Shaping a minibinder for NADH-quinone oxidoreductase subunit E

The target is NADH-quinone oxidoreductase subunit E from Gammaproteobacteria: MTTALQLTGHRDQLFNQVIRQQLDSWISKYPPGQSQSAVIPALHILQDSHDGWLSEGLMRALADYLEIPAISVFEVATFYTMFELKPVGKHKISVCTNISCLLCGSEEIANHLQKRLGIGFGQTTADGKFTLKEVECLGACVGAPMLLLDRQYHEHLTPDKVDALLGEVK

The starting binder has 74 residues: GEIEELKKALRRLQREYREVKRSKDLSPKVKRQKLAKIRKHMKLLKDFLENFDDDDESSREILRSILRFIRSFR

Co-folded model of the target and the binder:
């Protein structure tokens, strides 16, 4: 009993019951011994529940939970760029700066965001509220100028629309 | 739609696998490493797609995250 309780103590701090239920739901979709198939959903769940990023400790705990080598989790987390491996602000703003998007006015929006937030790409505002990211493509230039705020696309932006959007975010 | 876009990405990975497998320019060690990596990611994406539940918001959110990643490699 003591050993079992000691072994689960750290995991209980990182994986509450709701998180474990979500992880088990995905793991149960696969045959026994194939829990590694759930790595992408699992990392997504953990990132969303842990301030938007994945610490080394969290990834090691996941590897232990899935009963796979830690390197197997690290490889996936580093390969898929939607996983954040360093602390991020409460909200992530991604702006397309591809040449096609620039031709549609994305440079004005990118410059406006940097001025308004007081930060550059890859930086987080001093209050920890926003992280500004530069990306090469958000899927379609037809909606440019556009940005991705957390998981929502915002299209046909103007500086005024950007200001309104930023004002609505807590 | 979004599922078809993921299926297209899987077909591109399958083509890349065959190209690496038949390459004469790669050392056996590098070839083995590249093939193993492609196989791992094809399996992860196939397994996600096979158990995708359109009625589950979590499944849809994860799919959208994967597609945003795939689109960044255009």
């Amino acid at each position: 009993m003591t050993t079992a309780l000691q072994l689960t103590g750290h995991r209980d701090q990182l994986f509450n019951q709701v998180i474990r239920q979500q992880l088990d739901s995905w793991i149960s979709k696969y045959p026994p011994g194939q829990s590694q198939s759930a790595v992408i959903p699992a990392l997504h769940i953990l990132q969303d529940s842990h301030d938007g990023w994945l610490s080394e400790g969290l990834m090691r705990a996941l590897a232990d939970y899935l009963e796979i080598p830690a390197i197997s989790v690290f490889e996936v987390a580093t390969f898929y760029t939607m996983f954040e491996l360093k602390p991020v602000g409460k909200h992530k703003i991604s702006v397309c700066t591809n040449i096609s998007c620039l031709l549609c006015g994305s440079e004005e929006i990118a410059n406006h965001l940097q001025k308004r937030l007081g930060i550059g790409f890859g930086q987080t505002t001093a209050d920890g509220k926003f992280t500004l990211k530069e990306v090469e493509c958000l899927g379609a230039c037809v909606g440019a100028p556009m940005l991705l705020l957390d998981r929502q696309y915002h299209e046909h932006l103007t500086p005024d629309k950007v200001d309104a959007l930023l004002g609505e975010v807590k | 739609g979004e599922i078809e876009e993921l299926k297209k990405a899987l077909r591109r990975l399958q083509r890349e696998y065959r190209e690496v497998k038949r390459s004469k320019d790669l050392s056996p060690k590098v070839k083995r490493q590249k093939l193993a990596k492609i196989r791992k990611h094809m399996k992860l994406l196939k397994d996600f797609l096979e158990n995708f539940d359109d009625d589950d918001e979590s499944s849809r959110e994860i799919l959208r995250s994967i597609l945003r990643f795939i689109r960044s490699f255009r």

All structures and outcomes here are computed predictions, untested by experiment.

Are the binder swaps H41K and S65V likely to reinforce the interaction? No, they likely undermine it severely compared with the reference, the best design so far, which is initially the starting binder. There, H41 on helix 2 lies against target F79 and hydrogen-bonds to Y80, while S65 on helix 3 hydrogen-bonds to target H44. The mutant cannot be placed reliably, so neither swap can be singled out.

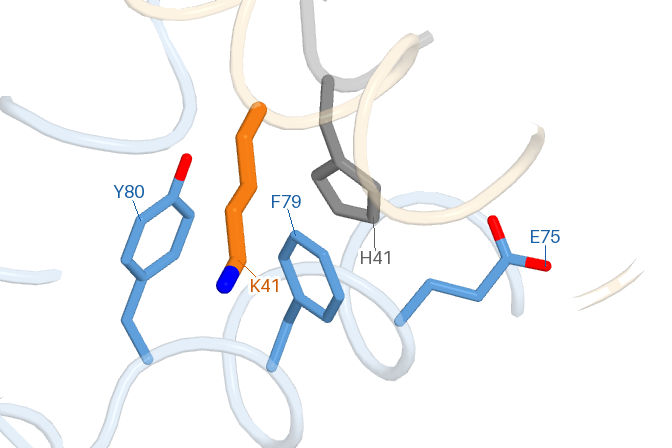
H41K beside target E75, F79 and Y80, with the old side chain gray, the new one orange and target residues blue. Throughout, dashed lines are the polar contacts of just the one model drawn; only those that persist from model to model count as bonds in the text.

Is the H41F, E61Y mutant predicted to outperform the reference? No, it is on par, and the reference stays. F41 gives up the hydrogen bond but adds target I40 and M82. On helix 3, Y61 replaces a salt bridge to target R151 with hydrogen bonds and packing to D48 and R151. Gains and losses may cancel.

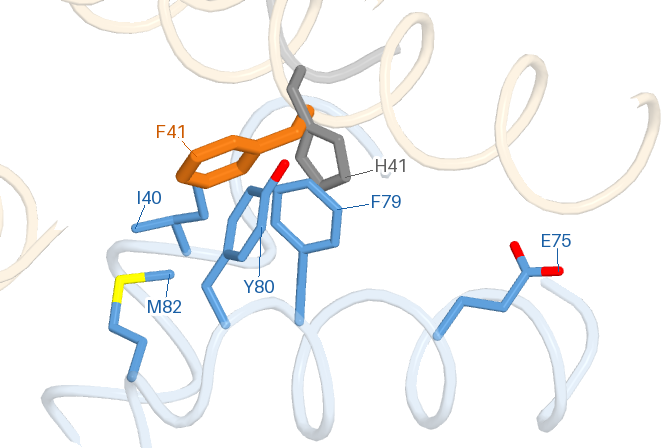
H41F among target I40, E75, F79, Y80 and M82.

Do K37L, D47V, N51M and R68I help predicted binding, hurt it or leave it alone? They hurt greatly. In the reference, these positions meet target F79, Y30 and S37, K29, and L148 and Y153, respectively. Valine cannot keep D47's side-chain hydrogen bonding, a possible cost, but no trustworthy complex emerges to show the cause.

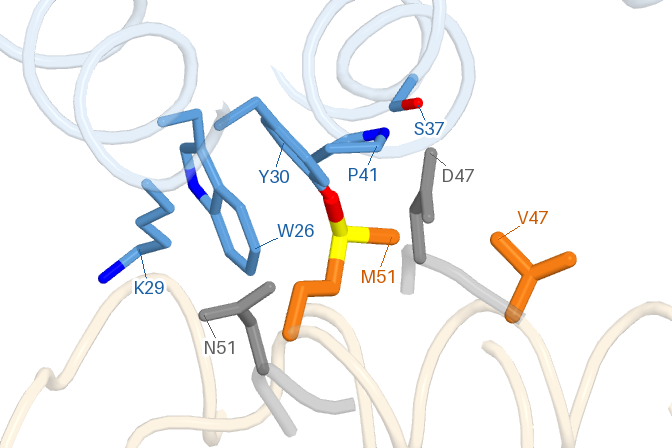
N51M and D47V near target W26, K29, Y30 and S37.

Are R68Y and R71M likely to strengthen the interaction? No, they likely leave it as is. On helix 3, Y68 keeps target L148 and Y153 and adds M146, while M71 reaches target F79 and L138. Binder F69 loses target F79 and Y80, however, perhaps offsetting the new packing.

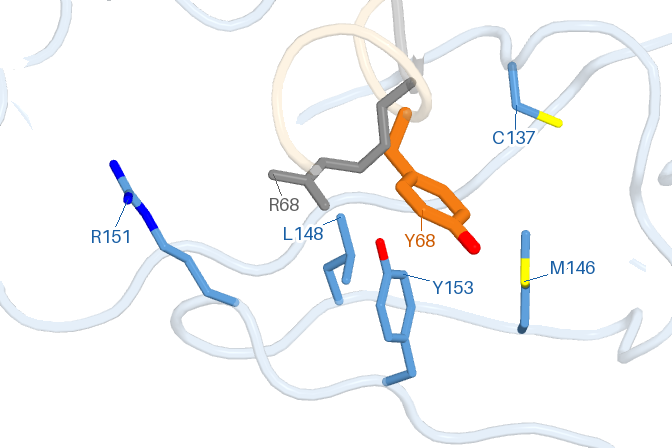
R68Y beside target M146, L148 and Y153.

Is it correct to expect the K37R, H41I mutant to beat the reference? No, predicted performance is level. R37 trades packing on target F79 for hydrogen bonds to T78. I41 rests on target V76 and F79 and leaves Y80, which now hydrogen-bonds to binder E16. Position 41 again seems to tolerate a nonpolar residue.

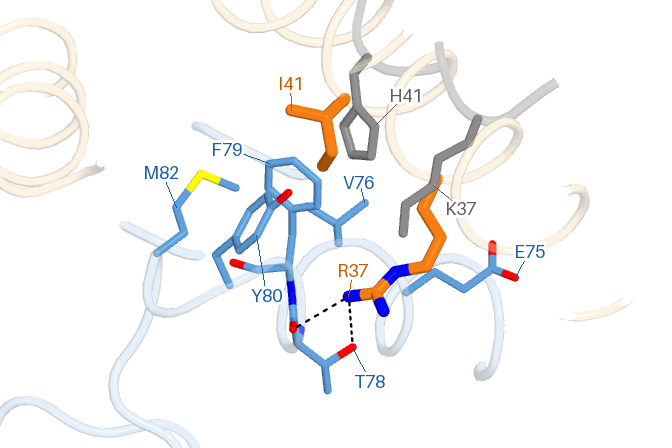
H41I and K37R near target V76, T78, F79 and Y80.

Would you rate K37S, L44M, I62F and R71E helpful, harmful or neutral? They are predicted to be very harmful. Binder L44 normally touches target S37 and I40, and binder I62 sits among target W26, P41 and H44. Phenylalanine might crowd that site, though four swaps and an uncertain placement make this a guess.

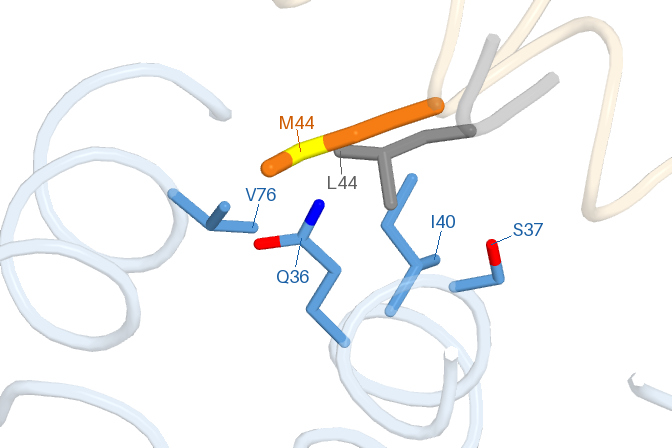
L44M beside target Q36, S37, I40 and V76.

Should we expect H41N, K43N, I62S and F69Y to reinforce binding? No, they likely undermine it badly, and the mutant finds no dependable fit. Binder K43 only grazes the target, but serine strips away I62's hydrophobic bulk, and F69Y adds a hydroxyl to a ring lying against target F79 through M82. Either could matter, as could N41.

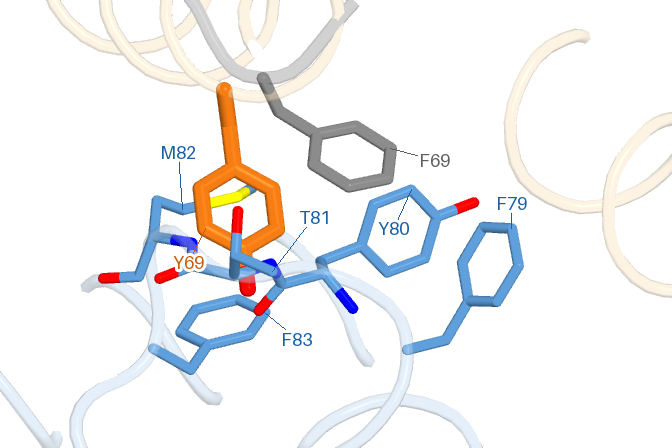
F69Y, laid onto the earlier design's pose, beside target F79, Y80, T81 and M82.

Does the L44I, D47E, I62V, R68H mutant outdo the reference in predicted binding? No, it falls far short. These mostly conservative swaps change branching beside target I40, lengthen the acid that bonds to target S37, and shorten side chains facing target P41 and Y153. Exact shape may matter, but the new contacts cannot be established.

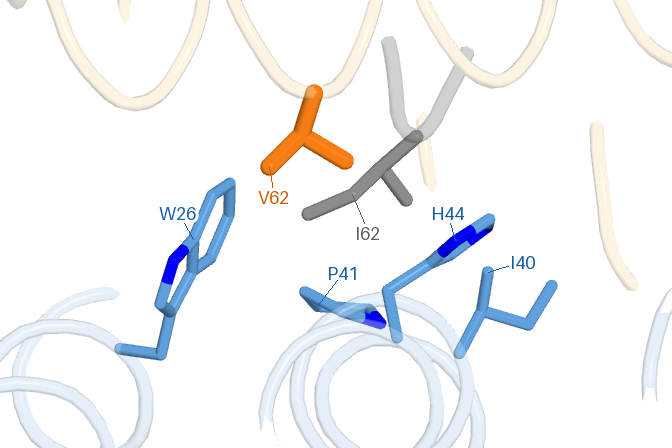
I62V among target W26, I40, P41 and H44.

Do K7R and S59A help, hurt or make no difference? They help predicted binding, and this mutant becomes the reference. Position 7 on helix 1 makes no lasting target contact either way. On helix 3, S59 only brushes target W26, whereas A59 settles against it. Alanine suits both a helix and an aromatic neighbor, making it the likelier contributor, though it is not tried alone.

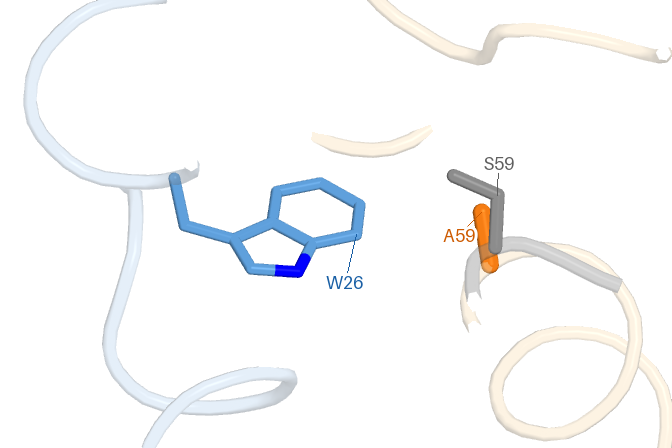
S59A beside target W26.

Is the interaction likely to be reinforced by K40Y and S65P? No, it is likely much weakened. Y40 loses lysine's salt bridge to target E75 but lies along S72, E75 and V76. P65 loses the hydrogen bond to target H44, and binder H41 leaves target Y80. Proline lacks a backbone amide hydrogen and may disturb helix 3.

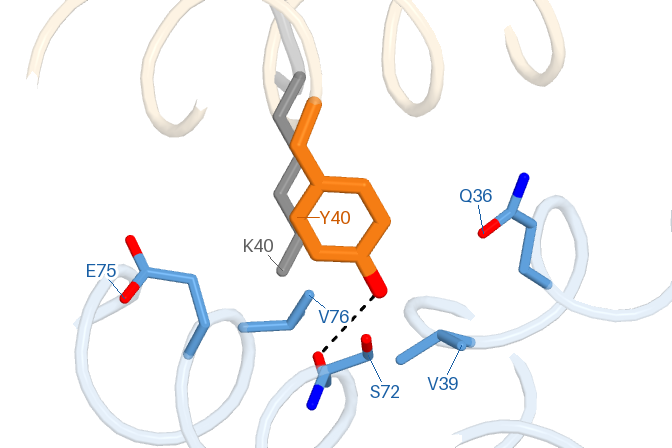
K40Y near target S72, E75 and V76.

Is the D47Y, E61T mutant expected to surpass the reference? No, it is predicted to do far worse, with no reliable bound arrangement. It removes two binder acids: D47, which hydrogen-bonds to target S37, and E61, which pairs with target R151. Since position 61 has already tolerated tyrosine, suspicion leans toward position 47.

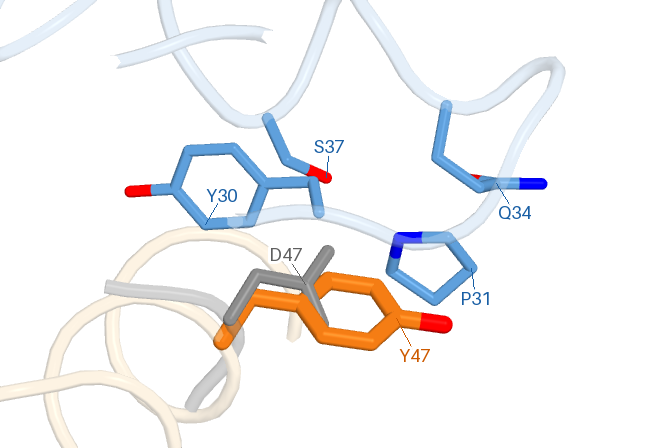
D47Y near target Y30, P31, Q34 and S37.

How do A59L and R71H rate: helpful, harmful or neutral? The prediction is strongly harmful. L59 still meets target W26, and H71 remains peripheral. Binder I62 loses target W26, and binder S65 its bond to target H44. The larger leucine may shift helix 3, but these contacts do not clearly explain so large a drop.

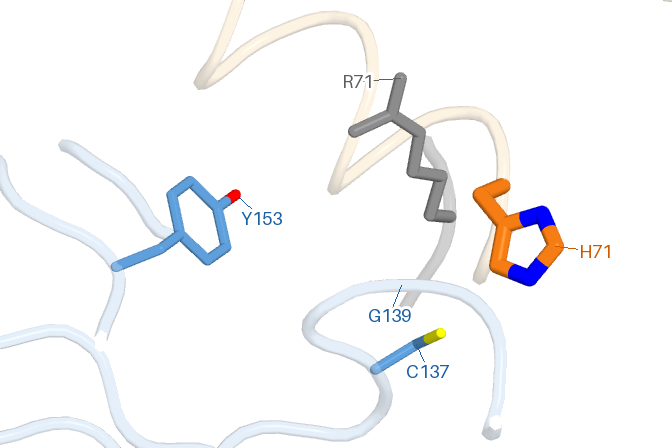
R71H near target C137, G139 and Y153.

Are K40Y and N51V likely to reinforce the interaction? Yes, they likely do, and both join the reference. Y40 again lines target S72, E75 and V76, keeping the hydrogen bond to S72's backbone. On the same helix, V51 reaches target W26 and Y30 as well as K29, and binder K37 now pairs with target E75. Binder H41 again leaves target Y80, which points to S65P as the earlier problem.

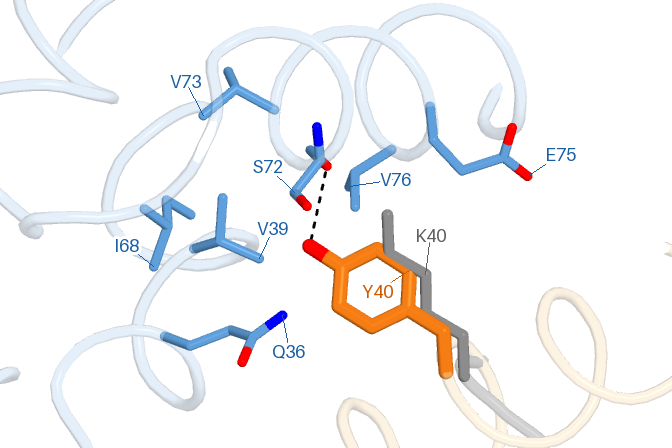
K40Y among target Q36, S72, V73, E75 and V76.

Is it correct to expect the L10I, Q33R, S58F, F69E mutant to outperform the reference? Yes, it is predicted to bind better, and all four swaps carry forward. Positions 10 and 33 have no stable target contact. Where S58 skims target W26, F58 packs against W26, H44 and I45. E69 leaves target F79 but hydrogen-bonds to T81 and the backbone of T81 and M82; a loop's exposed amides can suit a carboxylate. Each swap's share is unknown.

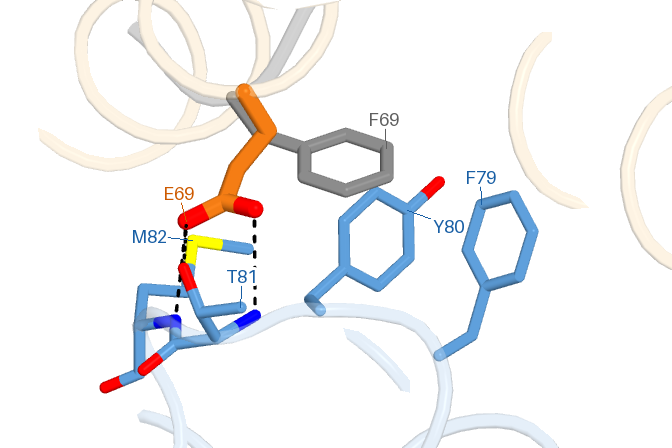
F69E beside target F79, Y80, T81 and M82.

Do L44A and A59P help, hurt or change nothing? They hurt predicted binding sharply. A44 touches target I40 but gives up leucine's contacts with Q36 and S37, and binder Y40 also loses target Q36. P59 still meets target W26. Lost bulk, a proline-strained helix or both could be responsible.

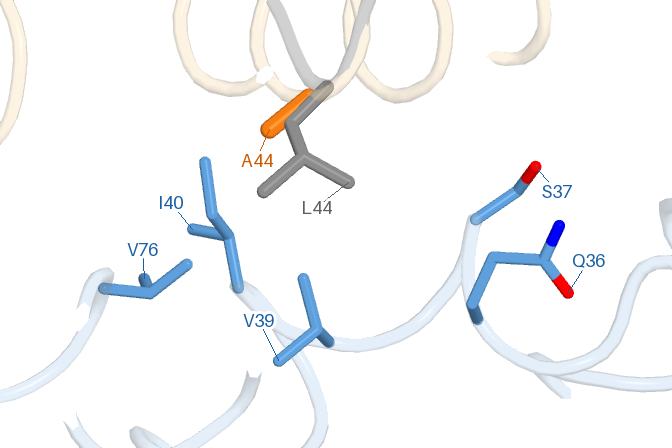
L44A near target Q36, S37 and I40.

Is binding likely to be strengthened by Y40F and E61D? No, it is likely about unchanged, so the reference stands. F40 keeps target Q36, S72, E75 and V76 without the backbone hydrogen bond, and D61 still touches target R151. The ring at position 40 seems to matter more than its hydroxyl.

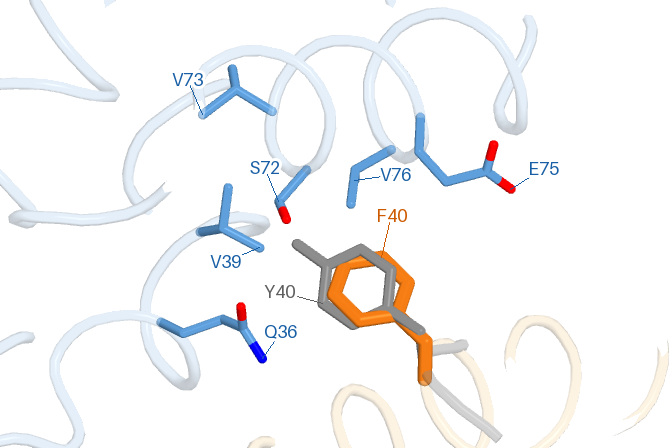
Y40F among target Q36, S72, E75 and V76.

The best design, predicted to bind far better than the start, carries K7R, L10I, Q33R, K40Y, N51V, S58F, S59A and F69E: GEIEELRKAIRRLQREYREVKRSKDLSPKVKRRKLAKIRYHMKLLKDFLEVFDDDDEFAREILRSILREIRSFR

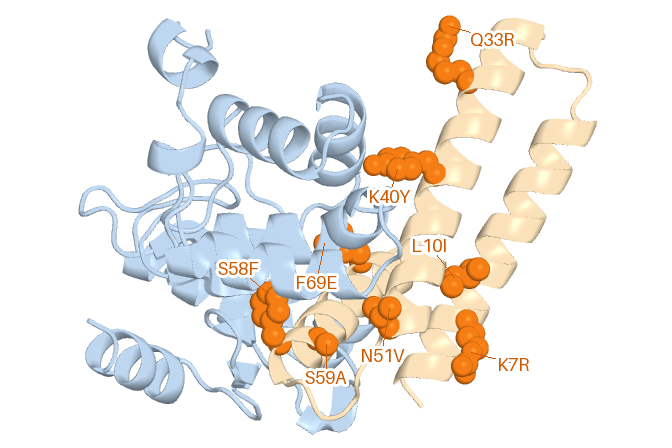
The final complex, with the target pale blue, the binder pale orange and side chains that differ from the start as orange spheres.

The predictions favor a binder whose helices 2 and 3 surround target W26 with nonpolar side chains: F48, V51, F58 and a small A59. They also favor an aromatic ring at binder position 40 along target S72, E75 and V76, and hydrogen-bond acceptors at binder positions 47 and 69, with aspartate facing target S37 and glutamate facing the target's T81 and M82 loop. Binder L44 and I62 are best kept, while positions 41 and 61 accept some substitutions.

The predictions argue against proline in helix 3, a bulky residue at position 59, and replacing L44, D47 or I62. Because the swaps always come in groups, each of these preferences remains an inference.